# Reading the Surface of an Acyl Carrier Protein

A serine, set just after an aspartate at the start of a helix, is the landmark of this site. In acyl carrier proteins, it normally bears the phosphopantetheine arm. Our target is an acyl carrier protein from Actinomycetes, and our binder is a 70-residue minibinder.

Target: MNRDIRAELTRMLSEEMSIAPERVHDDAGLIADLGFDSIAFTMGVVAIEERLGVVVSTERLLGCRTFGDIVAIVEAAGIPA

Starting binder: SNLTKGEQFRAFYEKKRGSGSISKLERAVEVFEKAIEAFEEADEEDSEFYKEEKEDKKSIKDVIERRKNQ

The predicted pose of the binder on its target:
Amino acid sequence: MNRDIRAELTRMLSEEMSIAPERVHDDAGLIADLGFDSIAFTMGVVAIEERLGVVVSTERLLGCRTFGDIVAIVEAAGIPA
Amino acid sequence: SNLTKGEQFRAFYEKKRGSGSISKLERAVEVFEKAIEAFEEADEEDSEFYKEEKEDKKSIKDVIERRKNQ
């Protein structure tokens, strides 16, 4: 199965949080550029789990500064068959 | 111009509209708890984000309670 984690996360942000896809790139700051706050962070964690089927460490996601950081963590977590 | 915390959460819920709304809210509480724990372990309790996490956790727990009482 061909999975594009970056594309899926970009779609998730657009559909769940109304973040325009053109604002989403690897260097985009989650707080500074995309406006993440407590609620957006929590929505993101839950949405990653539900939409991508990937359980990621909340603690590791808290350490992310950019969208690219999230992509790397989700890709590293893998997706069970 | 920003939505309040409650309005943001309601928008998230309305967009999903799934039958699993309570379980999603309960999962969100678990995420809040892990985030709070991480900040406390890192001695970053002065962070505005940490304070928001604690406040938002309480708000979500109140929503869950009201939904279970309907």
């Amino acid at each position: 199965m061909n999975r594009d984690i970056r594309a899926e996360l970009t779609r998730m942000l657009s559909e769940e949080m109304s973040i325009a896809p053109e604002r989403v790139h690897d260097d985009a700051g989650l707080i500074a550029d995309l406006g993440f706050d407590s609620i957006a962070f929590t929505m993101g964690v839950v949405a990653i789990e539900e939409r991508l089927g990937v359980v990621v460490s909340t603690e590791r996601l808290l350490g992310c500064r950019t969208f690219g950081d999230i992509v790397a963590i989700v890709e590293a977590a893998g997706i069970p068959a | 111009s920003n939505l309040t915390k409650g309005e943001q959460f309601r928008a998230f819920y309305e967009k999903k509209r799934g039958s699993g709304s309570i379980s999603k809210l309960e999962r969100a509480v678990e995420v809040f708890e892990k985030a709070i724990e991480a900040f406390e372990e890192a001695d970053e309790e002065d962070s505005e984000f940490y304070k928001e996490e604690k406040e938002d956790k309480k708000s979500i727990k109140d929503v869950i309670e009201r939904r279970k009482n309907q």

Every structure and binding outcome here comes from computation rather than experiment. Each variant is built on, and compared with, the best design so far, called the template.

## 1. K34E and E53L

Would K34E with E53L help or hurt the interaction?

Result: Help, by prediction, and both enter the template. On binder helix 2, E34 keeps lysine's contact with target T58 and adds a hydrogen bond. On helix 3, L53 rests against target S38 as glutamate did, but without a negative charge near target D37. Either change could be responsible.

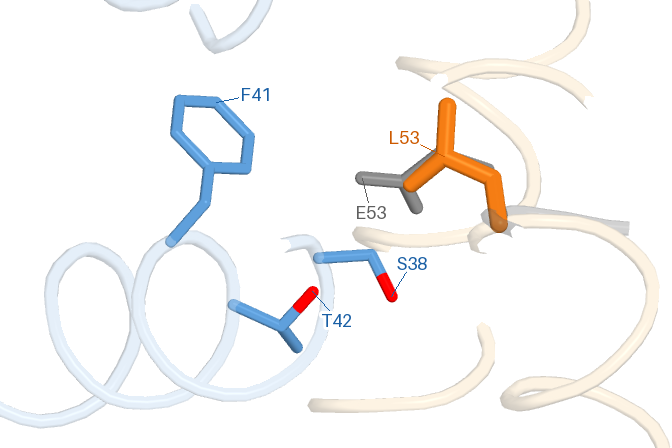
E53L beside target S38, F41 and T42, with the old side chain gray, the new one orange and target residues blue. Here and below, any dashes link polar atoms that lie close in one sampled model; a bond that most other predictions lack is treated as absent in the text.

## 2. R17H and A28W

What is the verdict on R17H with A28W?

Result: Neutral in the model, so the template stays. On helix 1, histidine gives up arginine's salt bridges to target E16 and E50. On helix 2, where alanine only grazed the surface, tryptophan covers target T42, M43 and V46 and hydrogen-bonds to T42. Gain and loss may cancel.

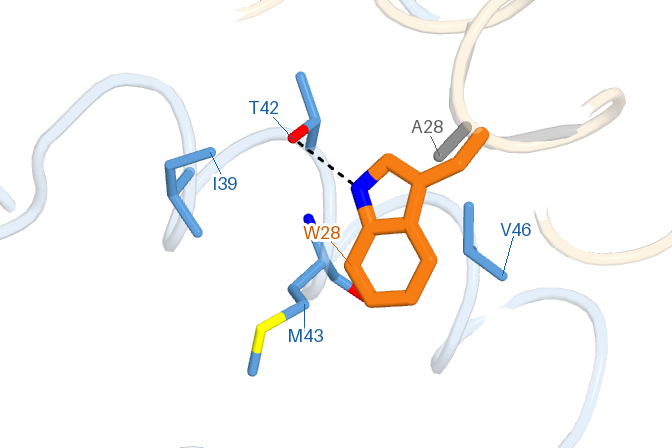
A28W with target I39, T42, M43 and V46.

## 3. F12N

Which direction does binding move with F12N?

Result: Nowhere; predicted binding stays flat, and the template stands. This helix 1 position trades ring contacts with target E16 and M17 for a hydrogen bond to the E16 backbone, apparently an even exchange.

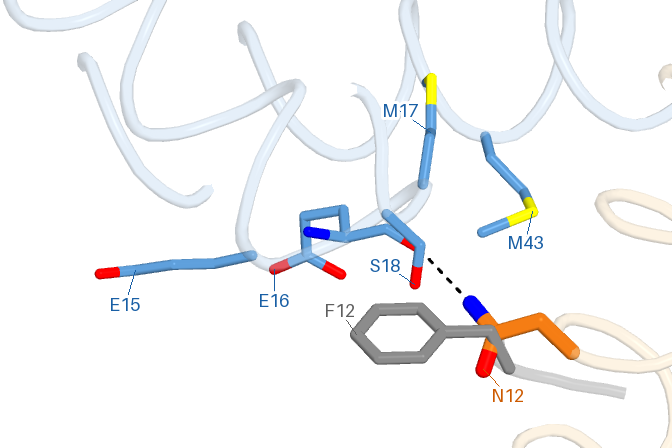
F12N near target E15, E16, M17, S18 and M43.

## 4. R10I

In what direction, if any, would R10I move binding?

Result: None; computed binding stays put, as does the template. Arginine on helix 1 leans against target I39, whereas isoleucine finds no lasting partner. That contact seems dispensable here.

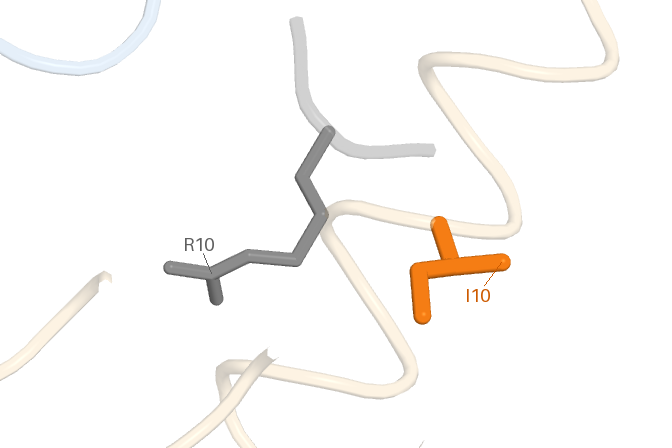
R10I, with the old binder overlaid on the new pose and no target residue close enough to draw.

## 5. R10M

Would R10M help or hurt?

Result: Neither, really, in the prediction, and it is set aside. Methionine, though longer than isoleucine, also loses target I39. Elsewhere, binder K5 gains a salt bridge to target D37 while binder F9 leaves target A40.

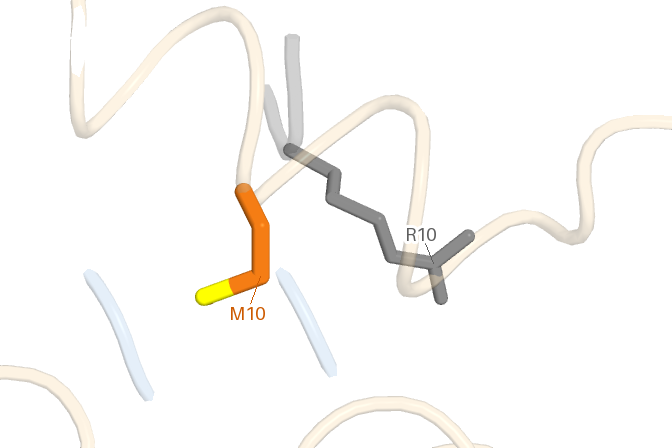
R10M, with the old binder overlaid on the new pose and no target residue within drawing range.

## 6. F12N and G20I

Your verdict on F12N with G20I?

Result: Predicted to be beneficial, and both are kept. N12 loses the ring's contacts with target E16 and M17, while loop position 20 has no stable contact before or after. Elsewhere, binder G6 and target G35 gain a backbone hydrogen bond. Since F12N alone is neutral, G20I appears to matter, alone or in combination, though its contacts do not say why.

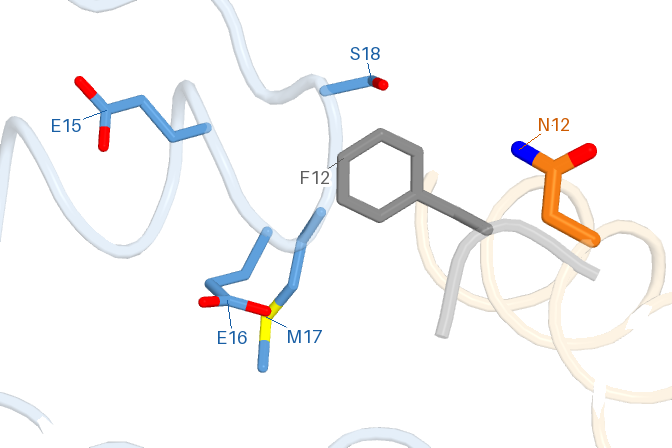
F12N near target E15, E16, M17 and S18.

## 7. R10I

Which way does binding move with R10I on this template?

Result: Upward in the model, so I10 joins the template. Isoleucine forfeits arginine's salt bridge to target D37 but now retains target I39, while binder T4 and G6 gain hydrogen bonds to D37. The contrast with variant 4 suggests that a mutation's value depends on its surroundings.

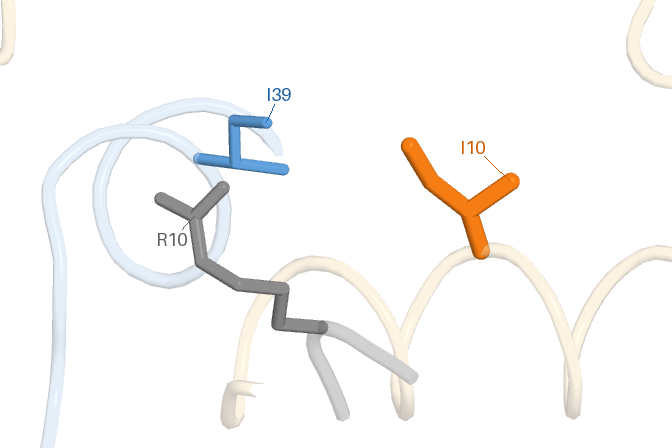
R10I beside target I39, with the old binder overlaid on the new pose.

## 8. R17E and D56V

Where, if anywhere, would R17E with D56V move binding?

Result: Steeply downward, by prediction; neither is kept. E17 turns a like-charge encounter with target R51 into a salt bridge. On helix 3, however, V56 keeps target I39 but cannot supply aspartate's hydrogen bond to target S38, and the binder shifts. That lost bond may be costly, as may added negative charge near an acidic surface.

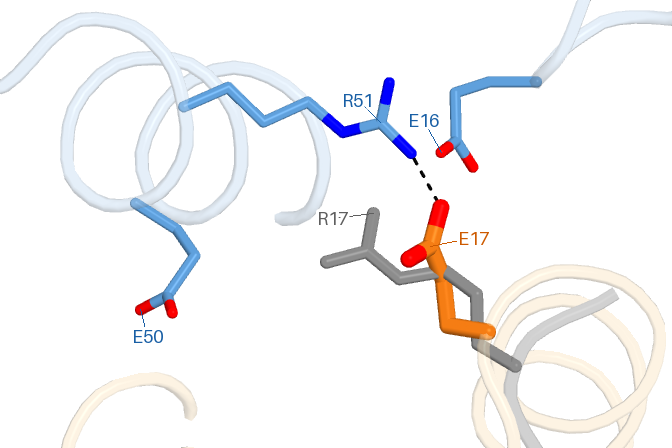
R17E among target E16, E50 and R51.

## 9. R27H and V31Y

Would R27H with V31Y help or hurt the interaction?

Result: Hurt, and badly in the model, so the template stands. On helix 2, histidine loses arginine's salt bridge to target E49 and its contact with V46. Tyrosine hydrogen-bonds to target E49 and reaches T58, from which binder E34 detaches. Lost charge pairing and added bulk are both plausible causes.

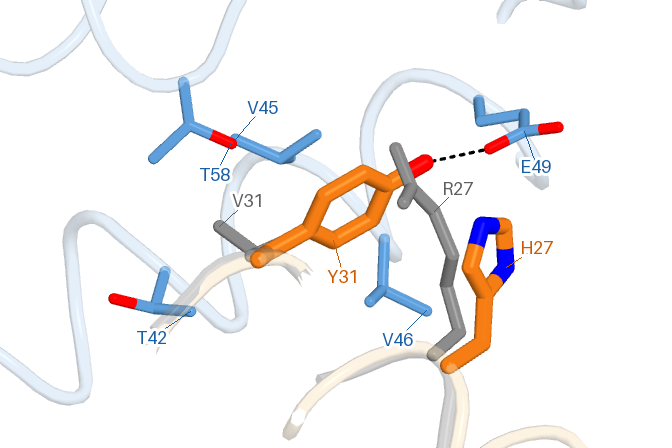
V31Y and R27H with target T42, V45, V46, E49 and T58.

## 10. A35S

What is the verdict on A35S?

Result: Beneficial, as computed, and S35 is carried forward. This helix 2 serine touches target L62 just as alanine did, so the local contact does not explain the gain. Farther away, binder F9 picks up target I39 and binder K24 forms a salt bridge to target E16, perhaps reflecting a subtle resettling.

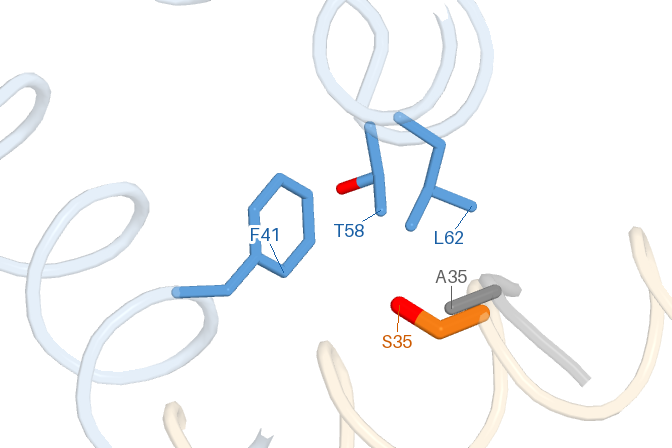
A35S near target F41, T58 and L62.

## 11. F9V and E34G

Which direction does binding move with F9V and E34G?

Result: Sharply downward in the prediction, and both are dropped. On helix 1, valine retains target I39 but falls short of M43, which phenylalanine reached. Glycine removes the hydrogen bond to target T58 and may loosen binder helix 2. We cannot apportion the damage.

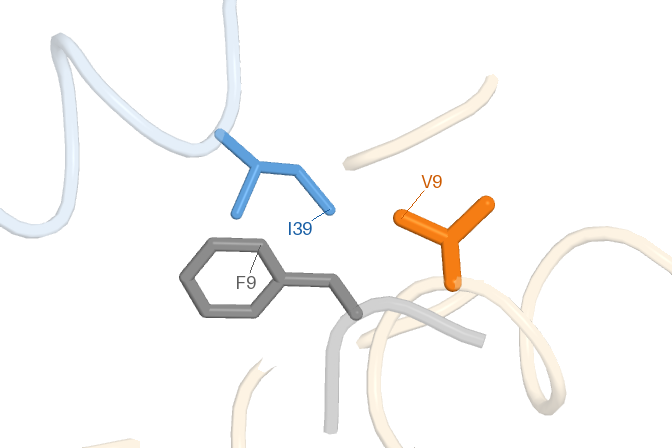
F9V beside target I39, with the old binder overlaid on the new pose.

## 12. F32L and F49V

In what direction, if any, would F32L with F49V move binding?

Result: Far downward, as modelled; the template keeps both rings. On helix 2, F32 spans target S38, I39 and T42, whereas leucine reaches only T42. On helix 3, F49 covers target D37, S38 and F41, all of which valine lets go. Together, the smaller side chains probably leave the serine's surroundings poorly covered.

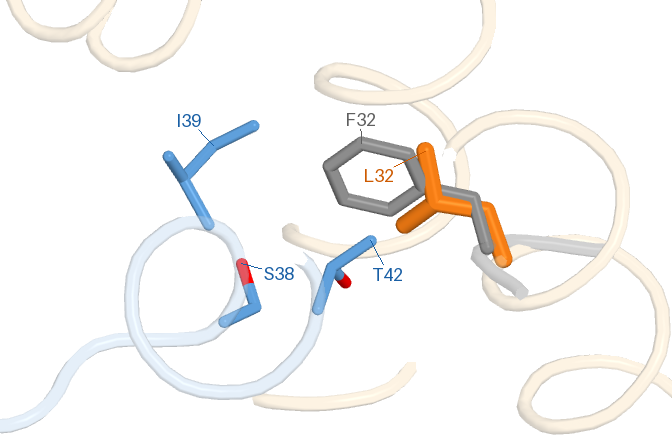
F32L with target S38, I39 and T42.

## 13. F39K

Would F39K help or hurt?

Result: Neither, by prediction, so binder F39 stays. Its ring on helix 2 lies against target L62, which lysine merely brushes. This aromatic contact seems to contribute little.

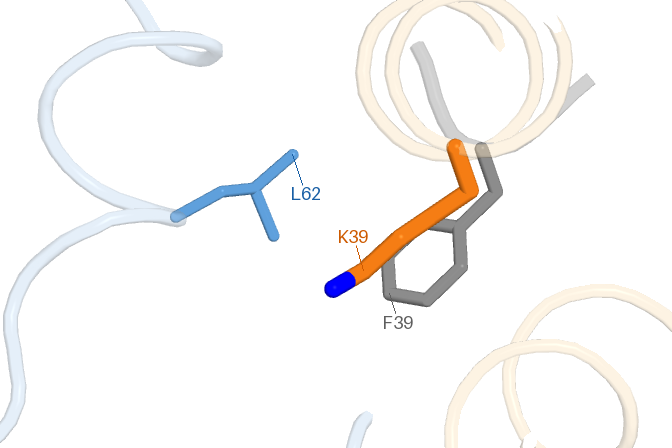
F39K beside target L62.

## 14. K24R

Your verdict on K24R?

Result: Computed to be neutral, and lysine remains. On helix 2, arginine preserves the salt bridge to target E16 and contact with V46 and E50, but loses the E50 bridge and M43 contact. Binder A28 now meets target M43, possibly compensating.

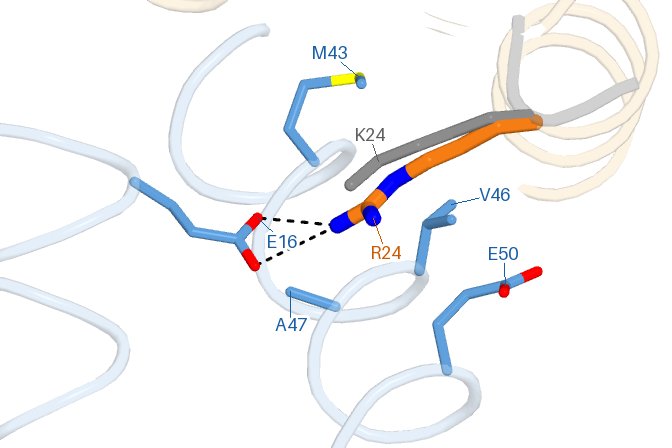
K24R among target E16, M43, V46, A47 and E50.

## 15. F9L and D56K

Which way does binding move with F9L and D56K?

Result: Strongly downward in the model; neither is adopted. Leucine keeps target M43 but swaps I39 for M17. Lysine abandons aspartate's hold on target S38 and I39, and the binder repositions. Both positions figure in earlier setbacks, but neither is tested alone.

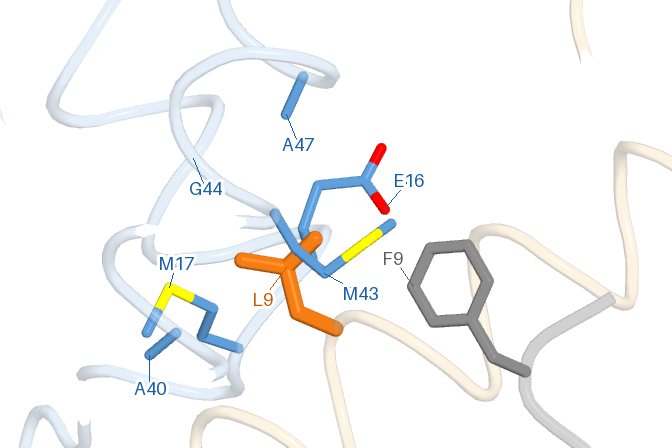
F9L near target E16, M17, A40 and M43, with the old binder overlaid on the new pose.

## 16. V31F

Where, if anywhere, would V31F move binding?

Result: Far downward, by prediction, so valine stays. Phenylalanine keeps target T42 and V45 and adds F41, T58 and L61, yet binder F49 loses target D37 and F41. As with tyrosine, a large ring here seems to gain contacts at its neighbors' expense.

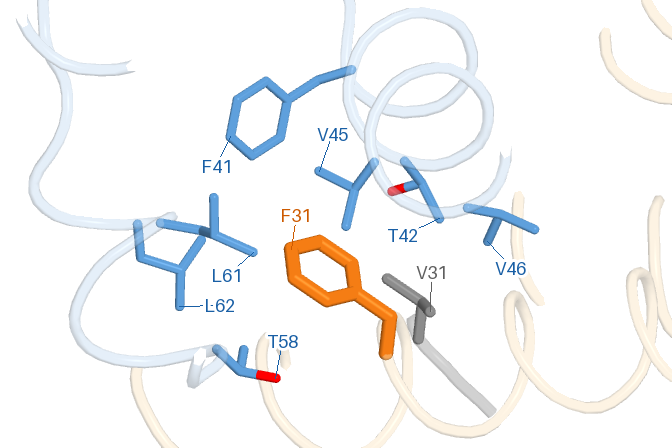
V31F among target F41, T42, V45, T58 and L61.

## What does this target want?

The best design is variant 10, carrying R10I, F12N, G20I, K34E, A35S and E53L. It is predicted to bind far better than the start, with a confidently modelled interface.

Final binder: SNLTKGEQFIANYEKKRGSISISKLERAVEVFEESIEAFEEADEEDSEFYKELKEDKKSIKDVIERRKNQ

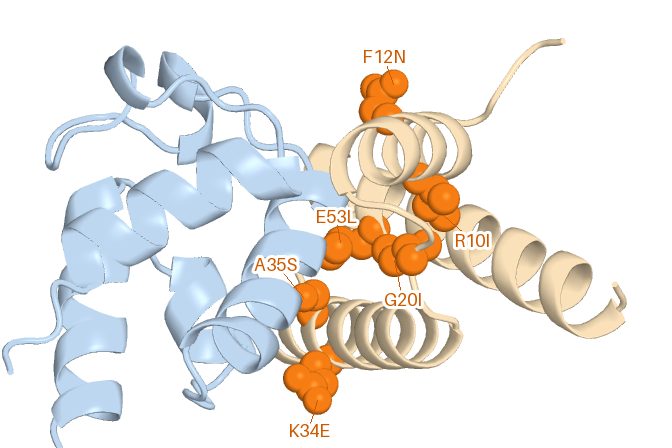
The final complex, with the target pale blue, the binder pale orange and side chains that differ from the start as orange spheres.

The predictions favor aromatic rings at binder positions 9, 32 and 49, covering the target from D37 to M43. They also favor hydrogen-bond acceptors at 56 and 34, facing target S38 and T58, and positive side chains at 24 and 27, facing target E16, E50 and E49. Much of this rests on paired mutations, as does the case for binder L53 and I20.

Single mutations support a compact valine at binder position 31, serine at 35 and, in the later background, isoleucine at 10, while 12 and 39 tolerate polar replacements. The predictions argue against a bulky ring at 31, and against combinations that shrink the central aromatics or remove the polar partners of target S38, E49 and T58.